A lone tyrosine, the only aromatic residue in the site, stands among aliphatic and charged side chains on a mostly helical face of tubulin-specific chaperone A from Saccharomycodaceae. The binder is a nanobody, numbered sequentially along its chain.

Target sequence: MPPSKLYIKTKALERLLKEEDYYKKELQDQQKLVNTLKDDKSVDPYELKKHIEVLQDTERLFPSLYQKIDEFKVDLENYLKEFSKDSGVSSVQNESSESAPNTNTEAPTANGHGSLSPIDKVEIETLQPLIDELLQKATLAVKNFNSLH

Starting nanobody: QVQLVESGGGSVQAGGSLRLSCAASGTGFPINLRGWFRQAPGKEREGVAALNTRKGSTYYADSVKGRFTVSLDNAKNTVYLQMNSLKPEDTALYYCAALVLRRGPSGSLSPTLYWGQGTQVTVSA

This is the structural model for those sequences.
């Protein structure tokens, strides 16, 4: 049985944030090693250079990682907005949600307007603690990265 | 690790009733959501009913509202789907599902989704 779109998007963001944690720890360890080797006069300069290059390679991963985190955060937020419109007060307002109520959507009781699963309301209610935690972490991660660069 | 076993399917004439059961085992932790899905031949799988186990909130597909009731027996770790006033269009393979949220070693919440094997319900005209 395929997982829901909400579950897929939530899991995708979770995986990126775990990847961020992994690389932040890796970067911290590499920096400590480089600092230790710089203070050790018996260290082969070529060996030190190799560790500096590994550190720099790790640093280069972060811009694209935070770009992906922001993209997946926004994607999940947008999905939740559409779901809330459809399940909250107004699956009937599929004829153009609040942002564009007059976009000439008829309100067909039909078809693509309820493209979100009817079961999604209980699923989102159940997943909400996880979603809140992930969105908060993603927002902070992107903000911290942008403030340093 | 979590195992879900459905039972209670069978054949019944239109207007009849069946009760499906979904027993969960292999878990030492609470299941956060219990749900029922169905798939008829040639159709996409659809959500039928769901229960948030902490809030007690329930949801039903429009096609089954007023006829189907989901309930939970915590002592048996078993969710039920009472199906009344059955119609031929209720004929499908019915699956239960469980969503579990746990904190992993890093302290972050992680979701896991489990499925049963399904039980057949056939409603004759």
């Amino acid at each position: 049985m395929p997982p829901s779109k909400l579950y897929i998007k939530t899991k995708a963001l979770e995986r990126l944030l775990k990847e961020e944690d992994y690389y932040k720890k890796e970067l911290q360890d590499q920096q400590k090693l480089v600092n230790t080797l710089k203070d050790d006069k018996s260290v082969d300069p070529y060996e030190l250079k190799k560790h500096i290059e590994v550190l720099q390679d790790t640093e280069r991963l972060f811009p694209s990682l935070y770009q992906k985190i922001d993209e997946f955060k926004v994607d999940l937020e947008n999905y939740l907005k559409e779901f809330s419109k459809d399940s909250g007060v107004s699956s009937v307002q599929n004829e153009s949600s609040e942002s564009a109520p007059n976009t000439n959507t008829e309100a067909p009781t039909a078809n693509g307007h309820g493209s979100l699963s009817p079961i999604d309301k209980v699923e989102i209610e159940t997943l909400q603690p996880l979603i809140d935690e992930l969105l908060q972490k993603a927002t902070l991660a992107v903000k911290n990265f942008n403030s340093l660069h | 690790q979590v195992q879900l076993v459905e039972s209670g399917g069978g054949s019944v004439q239109a207007g009849g009733s069946l009760r499906l059961s979904c027993a969960a085992s292999g878990t030492g932790f609470p299941i956060n959501l219990r749900g029922w899905f169905r798939q008829a031949p040639g159709k996409e799988r659809e959500g039928v009913a769901a229960l948030n186990t902490r809030k007690g909130s329930t949801y039903y597909a429009d096609s089954v509202k007023g006829r189907f009731t989901v309930s939970l027996d915590n002592a048996k770790n078993t969710v039920y789907l009472q199906m009344n006033s059955l119609k031929p269009e209720d004929t499908a393979l019915y699956y239960c599902a469980a969503l579990v949220l746990r904190r992993g070693p890093s302290g972050s919440l992680s979701p896991t989704l489990y499925w049963g094997q399904g039980t057949q319900v056939t409603v004759s005209a």

All structures and effects described here are computed, with each design judged at its modelled interface, and none is measured.

At the outset, the binder's CDR3 spans target Tyr7, Lys11, Glu14 and Lys18 and reaches the helical stretch around Leu130. CDR1 and CDR2 cover target Pro118 to Thr126, while the framework meets target Met1 and Ile119. Each step edits the best design so far and is compared with it.

The first step is p.Gly28Thr, at a CDR1 position with no lasting hold on the target. It is predicted to strengthen binding and is kept. The threonine makes no lasting contact either. Binder Asn52 settles against target Glu125 and binder Ala50 leaves target Ile119, but these shifts do not clearly explain the gain.

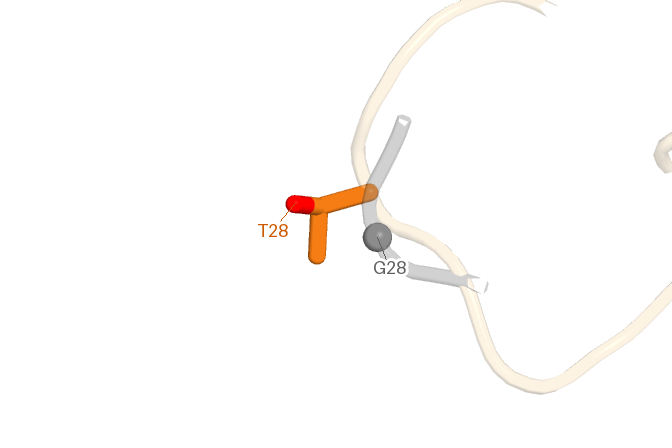
The edit p.Gly28Thr, with no target residue near enough to draw; close-ups show the old side chain in gray, the new in orange and target residues in blue. Dashes in these pictures mark polar contacts in a single prediction; some don't hold up in repeat predictions, and the text doesn't count them.

In CDR3, p.Ser110Ala replaces a serine that hydrogen-bonds to target Glu14. The predicted effect is strongly negative, and the complex cannot be modelled reliably. Alanine is essentially serine without its hydroxyl, so that group's bond to the carboxylate probably helps anchor the loop.

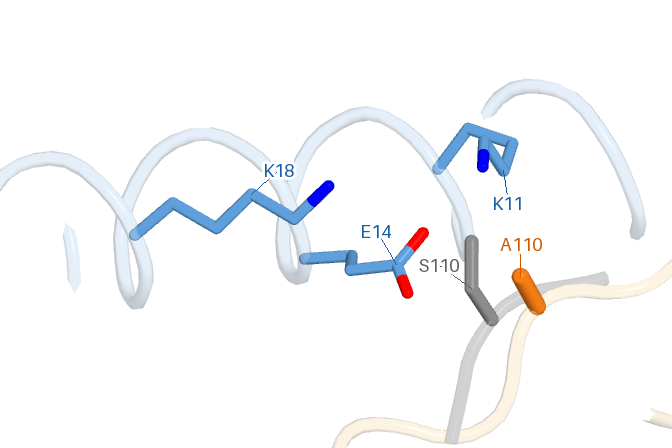
The edit p.Ser110Ala beside target Lys11, Glu14 and Lys18.

The edit p.Ala50Pro alters a CDR2 residue resting against target Val122. The variant is a much poorer predicted binder, with no dependable placement. Proline restricts the backbone and removes an amide hydrogen, which may distort the strand supporting this contact.

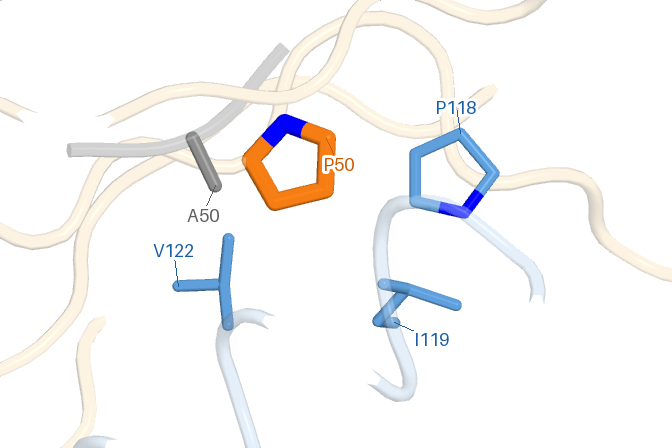
The edit p.Ala50Pro near target Pro118, Ile119 and Val122.

Next comes p.Tyr59Arg/p.Leu99Tyr/p.Leu101Tyr. Tyr59 in CDR2 lies against target Lys121 and Val122. In CDR3, Leu99 touches target Tyr7, Thr126 and Leu127, and Leu101 touches target Leu130. A large predicted loss follows, leaving the pose uncertain. Arginine may be repelled by target Lys121, and the tyrosines may crowd spaces suited to leucine, but the three effects cannot be separated.

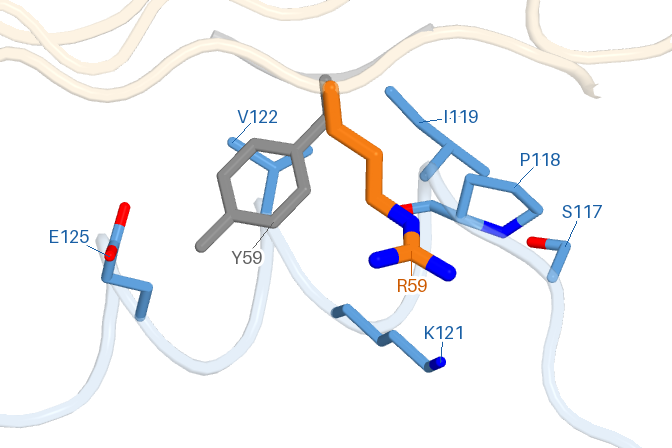
The edit p.Tyr59Arg, laid onto the earlier pose, near target Pro118, Lys121, Val122 and Glu125.

With p.Ser57Thr, the site is a CDR2 serine hydrogen-bonded to target Glu125. The edit is predicted to weaken binding, and no trustworthy pose emerges. The hydroxyl survives, so the added methyl may turn it away or strain the loop.

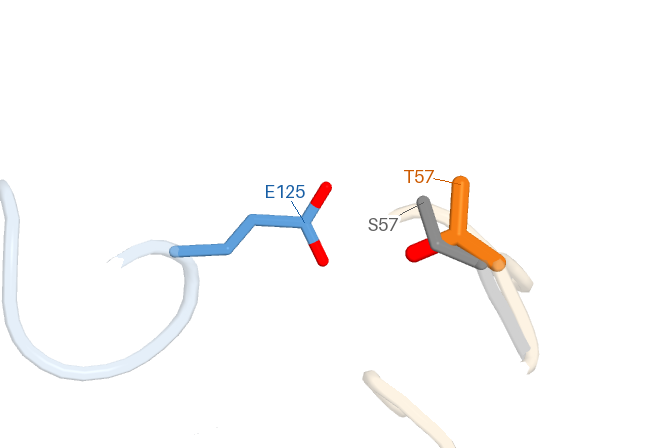
The edit p.Ser57Thr, laid onto the earlier pose, beside target Glu125.

In CDR1, p.Leu33Val shortens a side chain that meets target Val122 and Thr126. The predicted effect is sharply negative, and the binder's position becomes unclear. Valine is still hydrophobic, but probably lacks the reach to cover this part of the helix.

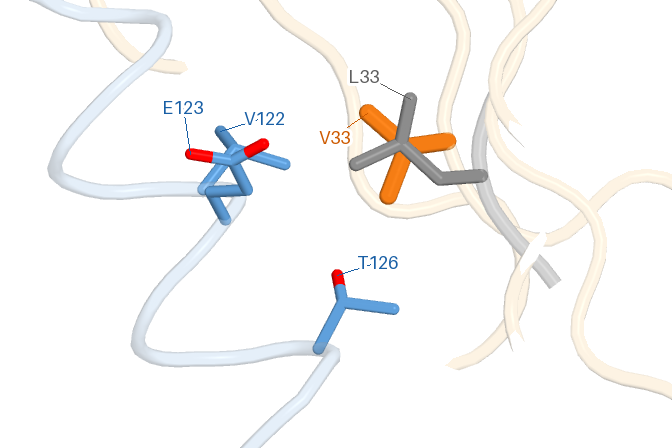
The edit p.Leu33Val facing target Val122, Glu123 and Thr126.

The pair p.Pro111Lys/p.Thr112Tyr changes neighbors in CDR3. Pro111 nestles against target Tyr7, Lys11 and Leu130, with a backbone hydrogen bond to Tyr7, which Thr112 only grazes. The result is a poorer predicted binder without a reliable pose. A long, positive side chain beside target Lys11 is a plausible liability, though the bulky tyrosine could also be responsible.

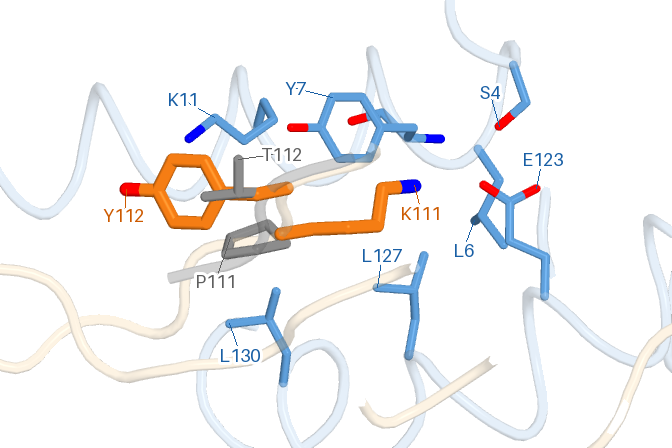
The edits p.Pro111Lys/p.Thr112Tyr, laid onto the earlier pose, near target Tyr7, Lys11, Leu127 and Leu130.

Also in CDR3, p.Gly107Thr/p.Ser110Asn replaces a glycine that brushes target Glu133 and the serine bonded to target Glu14. Together they are predicted to weaken binding greatly, and the docking is unresolved. Asparagine may place its donor poorly for the carboxylate, or the loop may need glycine's flexibility.

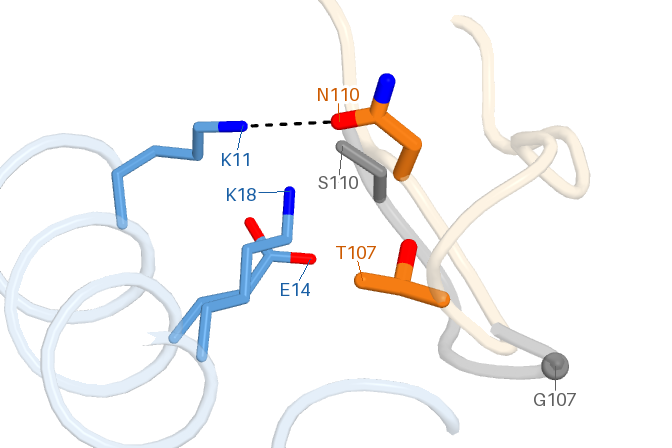
The edits p.Gly107Thr/p.Ser110Asn, with target Lys11, Glu14 and Lys18.

The edit p.Asn52Thr concerns a CDR2 residue that both leans on target Glu125 and hydrogen-bonds to it. This brings a predicted loss, with no convincing model of the complex. The shorter, branched threonine may not reach as the amide does.

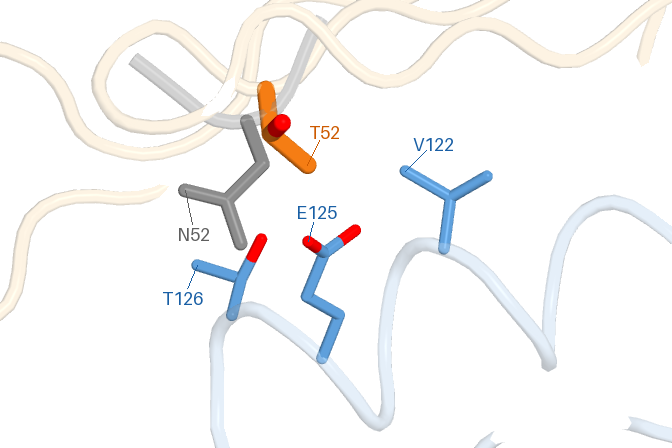
The edit p.Asn52Thr near target Val122, Glu125 and Thr126.

With p.Pro111Ala, a methyl replaces the CDR3 ring that contacts target Tyr7, Lys11 and Leu130, at the position whose backbone bonds to Tyr7. The variant is a far better predicted binder and is carried forward. Ala111 shows only a backbone hydrogen bond to target Lys11. Binder Ala50 loses its contact with target Val122, while binder Asn52 loses its packing and Ser57 its bond with target Glu125. These losses do not account for the gain. A small residue free of proline's constraint may let the loop settle more comfortably, without lysine's bulk and charge.

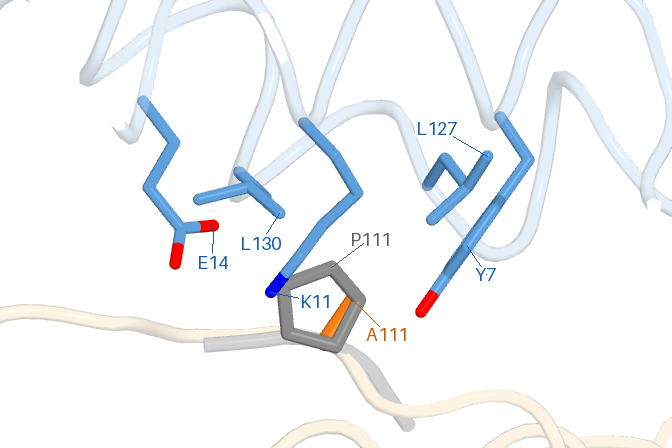
The edit p.Pro111Ala among target Tyr7, Lys11, Glu14, Leu127 and Leu130.

The step p.Lys55Asn/p.Leu109Arg involves two loops. Lys55 in CDR2 forms a salt bridge with target Glu125. Leu109 in CDR3 covers target Pro129 and Leu130 and bonds through its backbone to Glu133. The predicted loss is large. Arg109 keeps those contacts and adds a salt bridge to target Glu133, but Asn55 has no stable partner, and binder Ser110 loses its bond to target Glu14. The new ion pair apparently cannot repay these losses, though neither edit can be blamed alone.

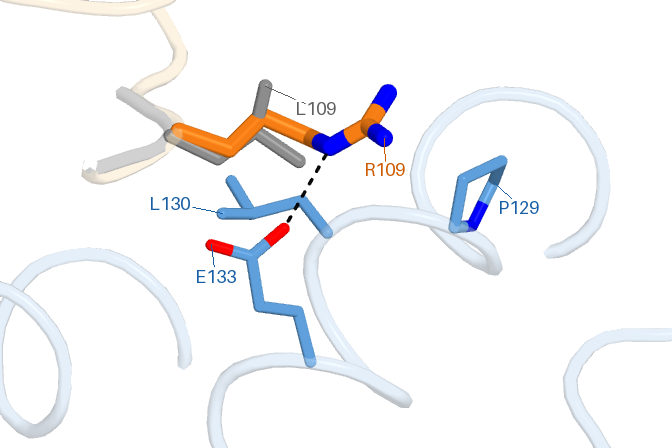
The edit p.Leu109Arg, with the old binder laid onto the new pose, beside target Pro129, Leu130 and Glu133.

In p.Leu101Val/p.Ser110Thr, the CDR3 residues concerned are a leucine now touching target Thr126 and the serine bonded to target Glu14. The predicted effect is positive, and both edits are retained. Both contacts persist, and binder Leu109 also comes to rest against target Glu133. Threonine preserves the hydroxyl, and the two beta-branched residues may steady the loop, but their shares are unknown.

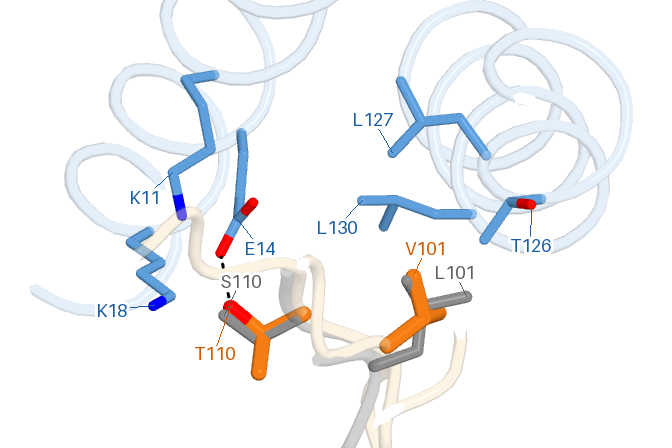
The edits p.Leu101Val/p.Ser110Thr, with target Glu14, Lys18, Thr126 and Leu130.

The edit p.Thr110Ile then replaces the threonine bonded to target Glu14. It is predicted to weaken binding severely. Isoleucine presses against Glu14 without bonding to it. New hydrogen bonds from the binder's Ala111 backbone to target Glu14, and from binder Asn52 to target Glu125, do not compensate. As with alanine, the missing hydroxyl is the likely cause.

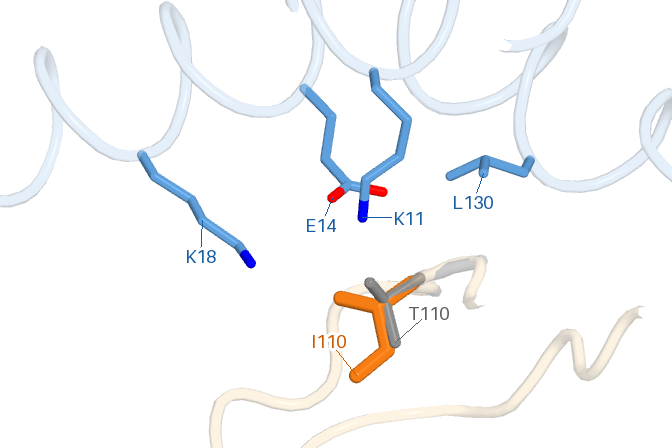
The edit p.Thr110Ile near target Lys11, Glu14, Lys18 and Leu130.

Farther along CDR3, p.Leu113Asn changes a residue that touches target Pro3 and Tyr7 and bonds to Tyr7 through its backbone. Predicted binding is essentially unchanged, and the edit is set aside. Asparagine keeps both interactions with Tyr7 but leaves Pro3. Binder Asn32 takes over target Thr126 from Leu33, which gains target Glu123, and binder Ala50 reaches target Pro118. Leucine's hydrophobic bulk seems dispensable here.

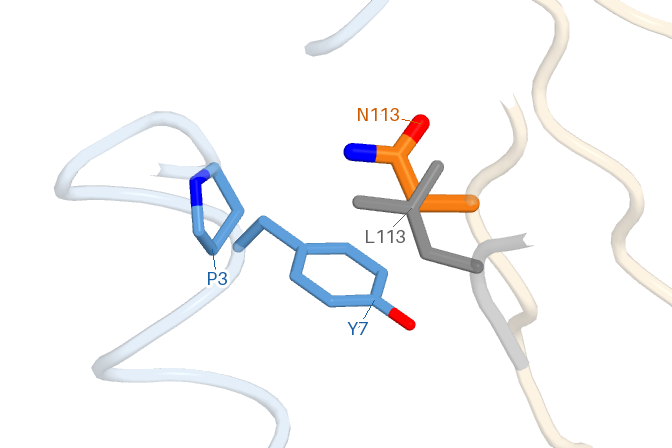
The edit p.Leu113Asn beside target Pro3 and Tyr7.

The combination p.Phe29Tyr/p.Thr112Asp/p.Leu113Asn takes in a CDR1 phenylalanine with no lasting target contact, the threonine skimming target Tyr7, and the leucine against target Pro3 and Tyr7. It yields a predicted gain, and all three edits are kept. Tyr29 has no lasting contact either, and Asp112 still only skims Tyr7. Asn113 holds Tyr7 and now hydrogen-bonds to the backbone of target Met1, while binder residues 32, 33 and 50 shift as before. Since asparagine alone is neutral, the gain presumably needs at least one companion edit, perhaps to orient its amide.

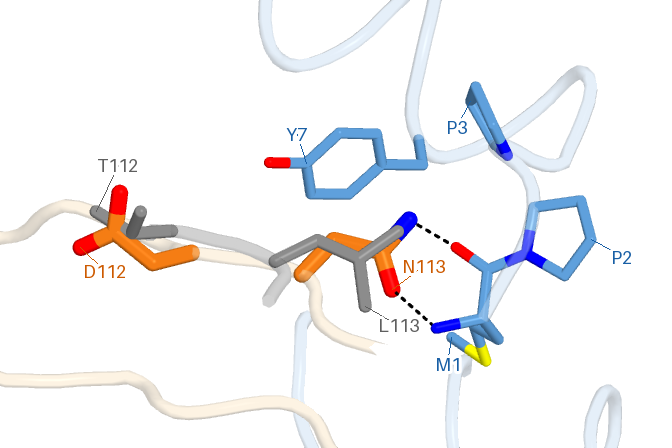
The edits p.Thr112Asp/p.Leu113Asn near target Met1, Pro2, Pro3 and Tyr7.

The step p.Asn32Asp/p.Asn113Pro replaces the CDR1 asparagine against target Thr126 and the CDR3 asparagine bonded to target Met1 and Tyr7. This is a much poorer predicted binder. Asp32 still touches Thr126 and Pro113 still touches Tyr7, but both hydrogen bonds at 113 vanish. Binder Thr110 also releases target Glu14, and binder Leu99 leaves target Glu123. Proline's lack of hydrogen-bond donors may explain this, as may the added negative charge facing an acidic helix.

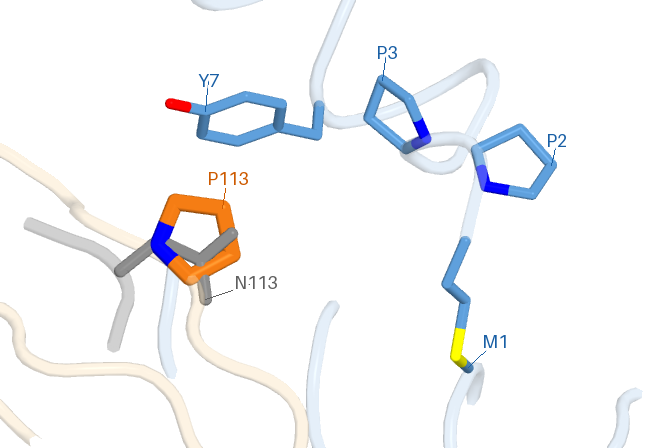
The edit p.Asn113Pro beside target Met1, Pro2, Pro3 and Tyr7.

The best design overall carries p.Gly28Thr/p.Phe29Tyr/p.Leu101Val/p.Ser110Thr/p.Pro111Ala/p.Thr112Asp/p.Leu113Asn. It is a far better predicted binder than the start, and its interface is modelled with confidence.

Final nanobody: QVQLVESGGGSVQAGGSLRLSCAASGTTYPINLRGWFRQAPGKEREGVAALNTRKGSTYYADSVKGRFTVSLDNAKNTVYLQMNSLKPEDTALYYCAALVVRRGPSGSLTADNYWGQGTQVTVSA

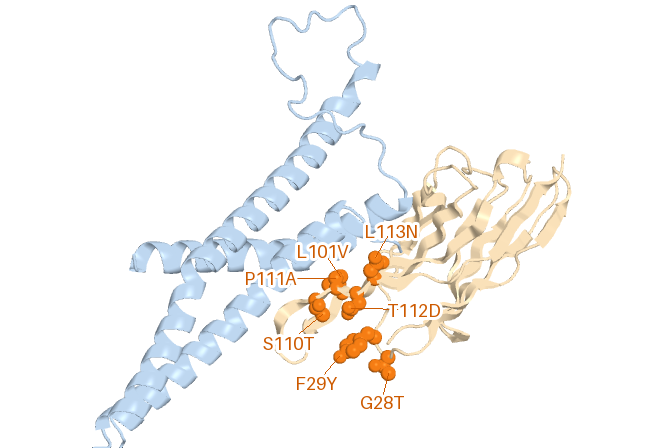
The final complex, with the target in pale blue, the binder in pale orange and side chains that differ from the start as orange spheres.

For this target, the predictions favor a CDR3 with a small hydroxyl side chain at 110 for target Glu14, and alanine at 111, whose backbone bonds to target Lys11. Position 113 accepts leucine or asparagine, both of which keep the backbone bond to target Tyr7. Aliphatic residues at binder positions 33, 99, 101 and 109 cover the helix from target Val122 to Leu130. Binder Ala50 and Tyr59 meet target Pro118 and Val122, and framework Phe37 and Trp115 cradle the target's N-terminus. Polar partners complete the modelled interface: binder Asn52 and Tyr59 for target Glu125, Arg103 for target Glu133, and Ser108 for target Lys137.

The predictions disfavor removing the hydroxyl at binder position 110, shortening Leu33, and placing proline at 50 or threonine at 52 or 57. Less certainly, because they appear only in combinations, they argue against tyrosine at 99 and 101, positive charge at 59, 109 and 111, giving up Lys55, and proline at 113.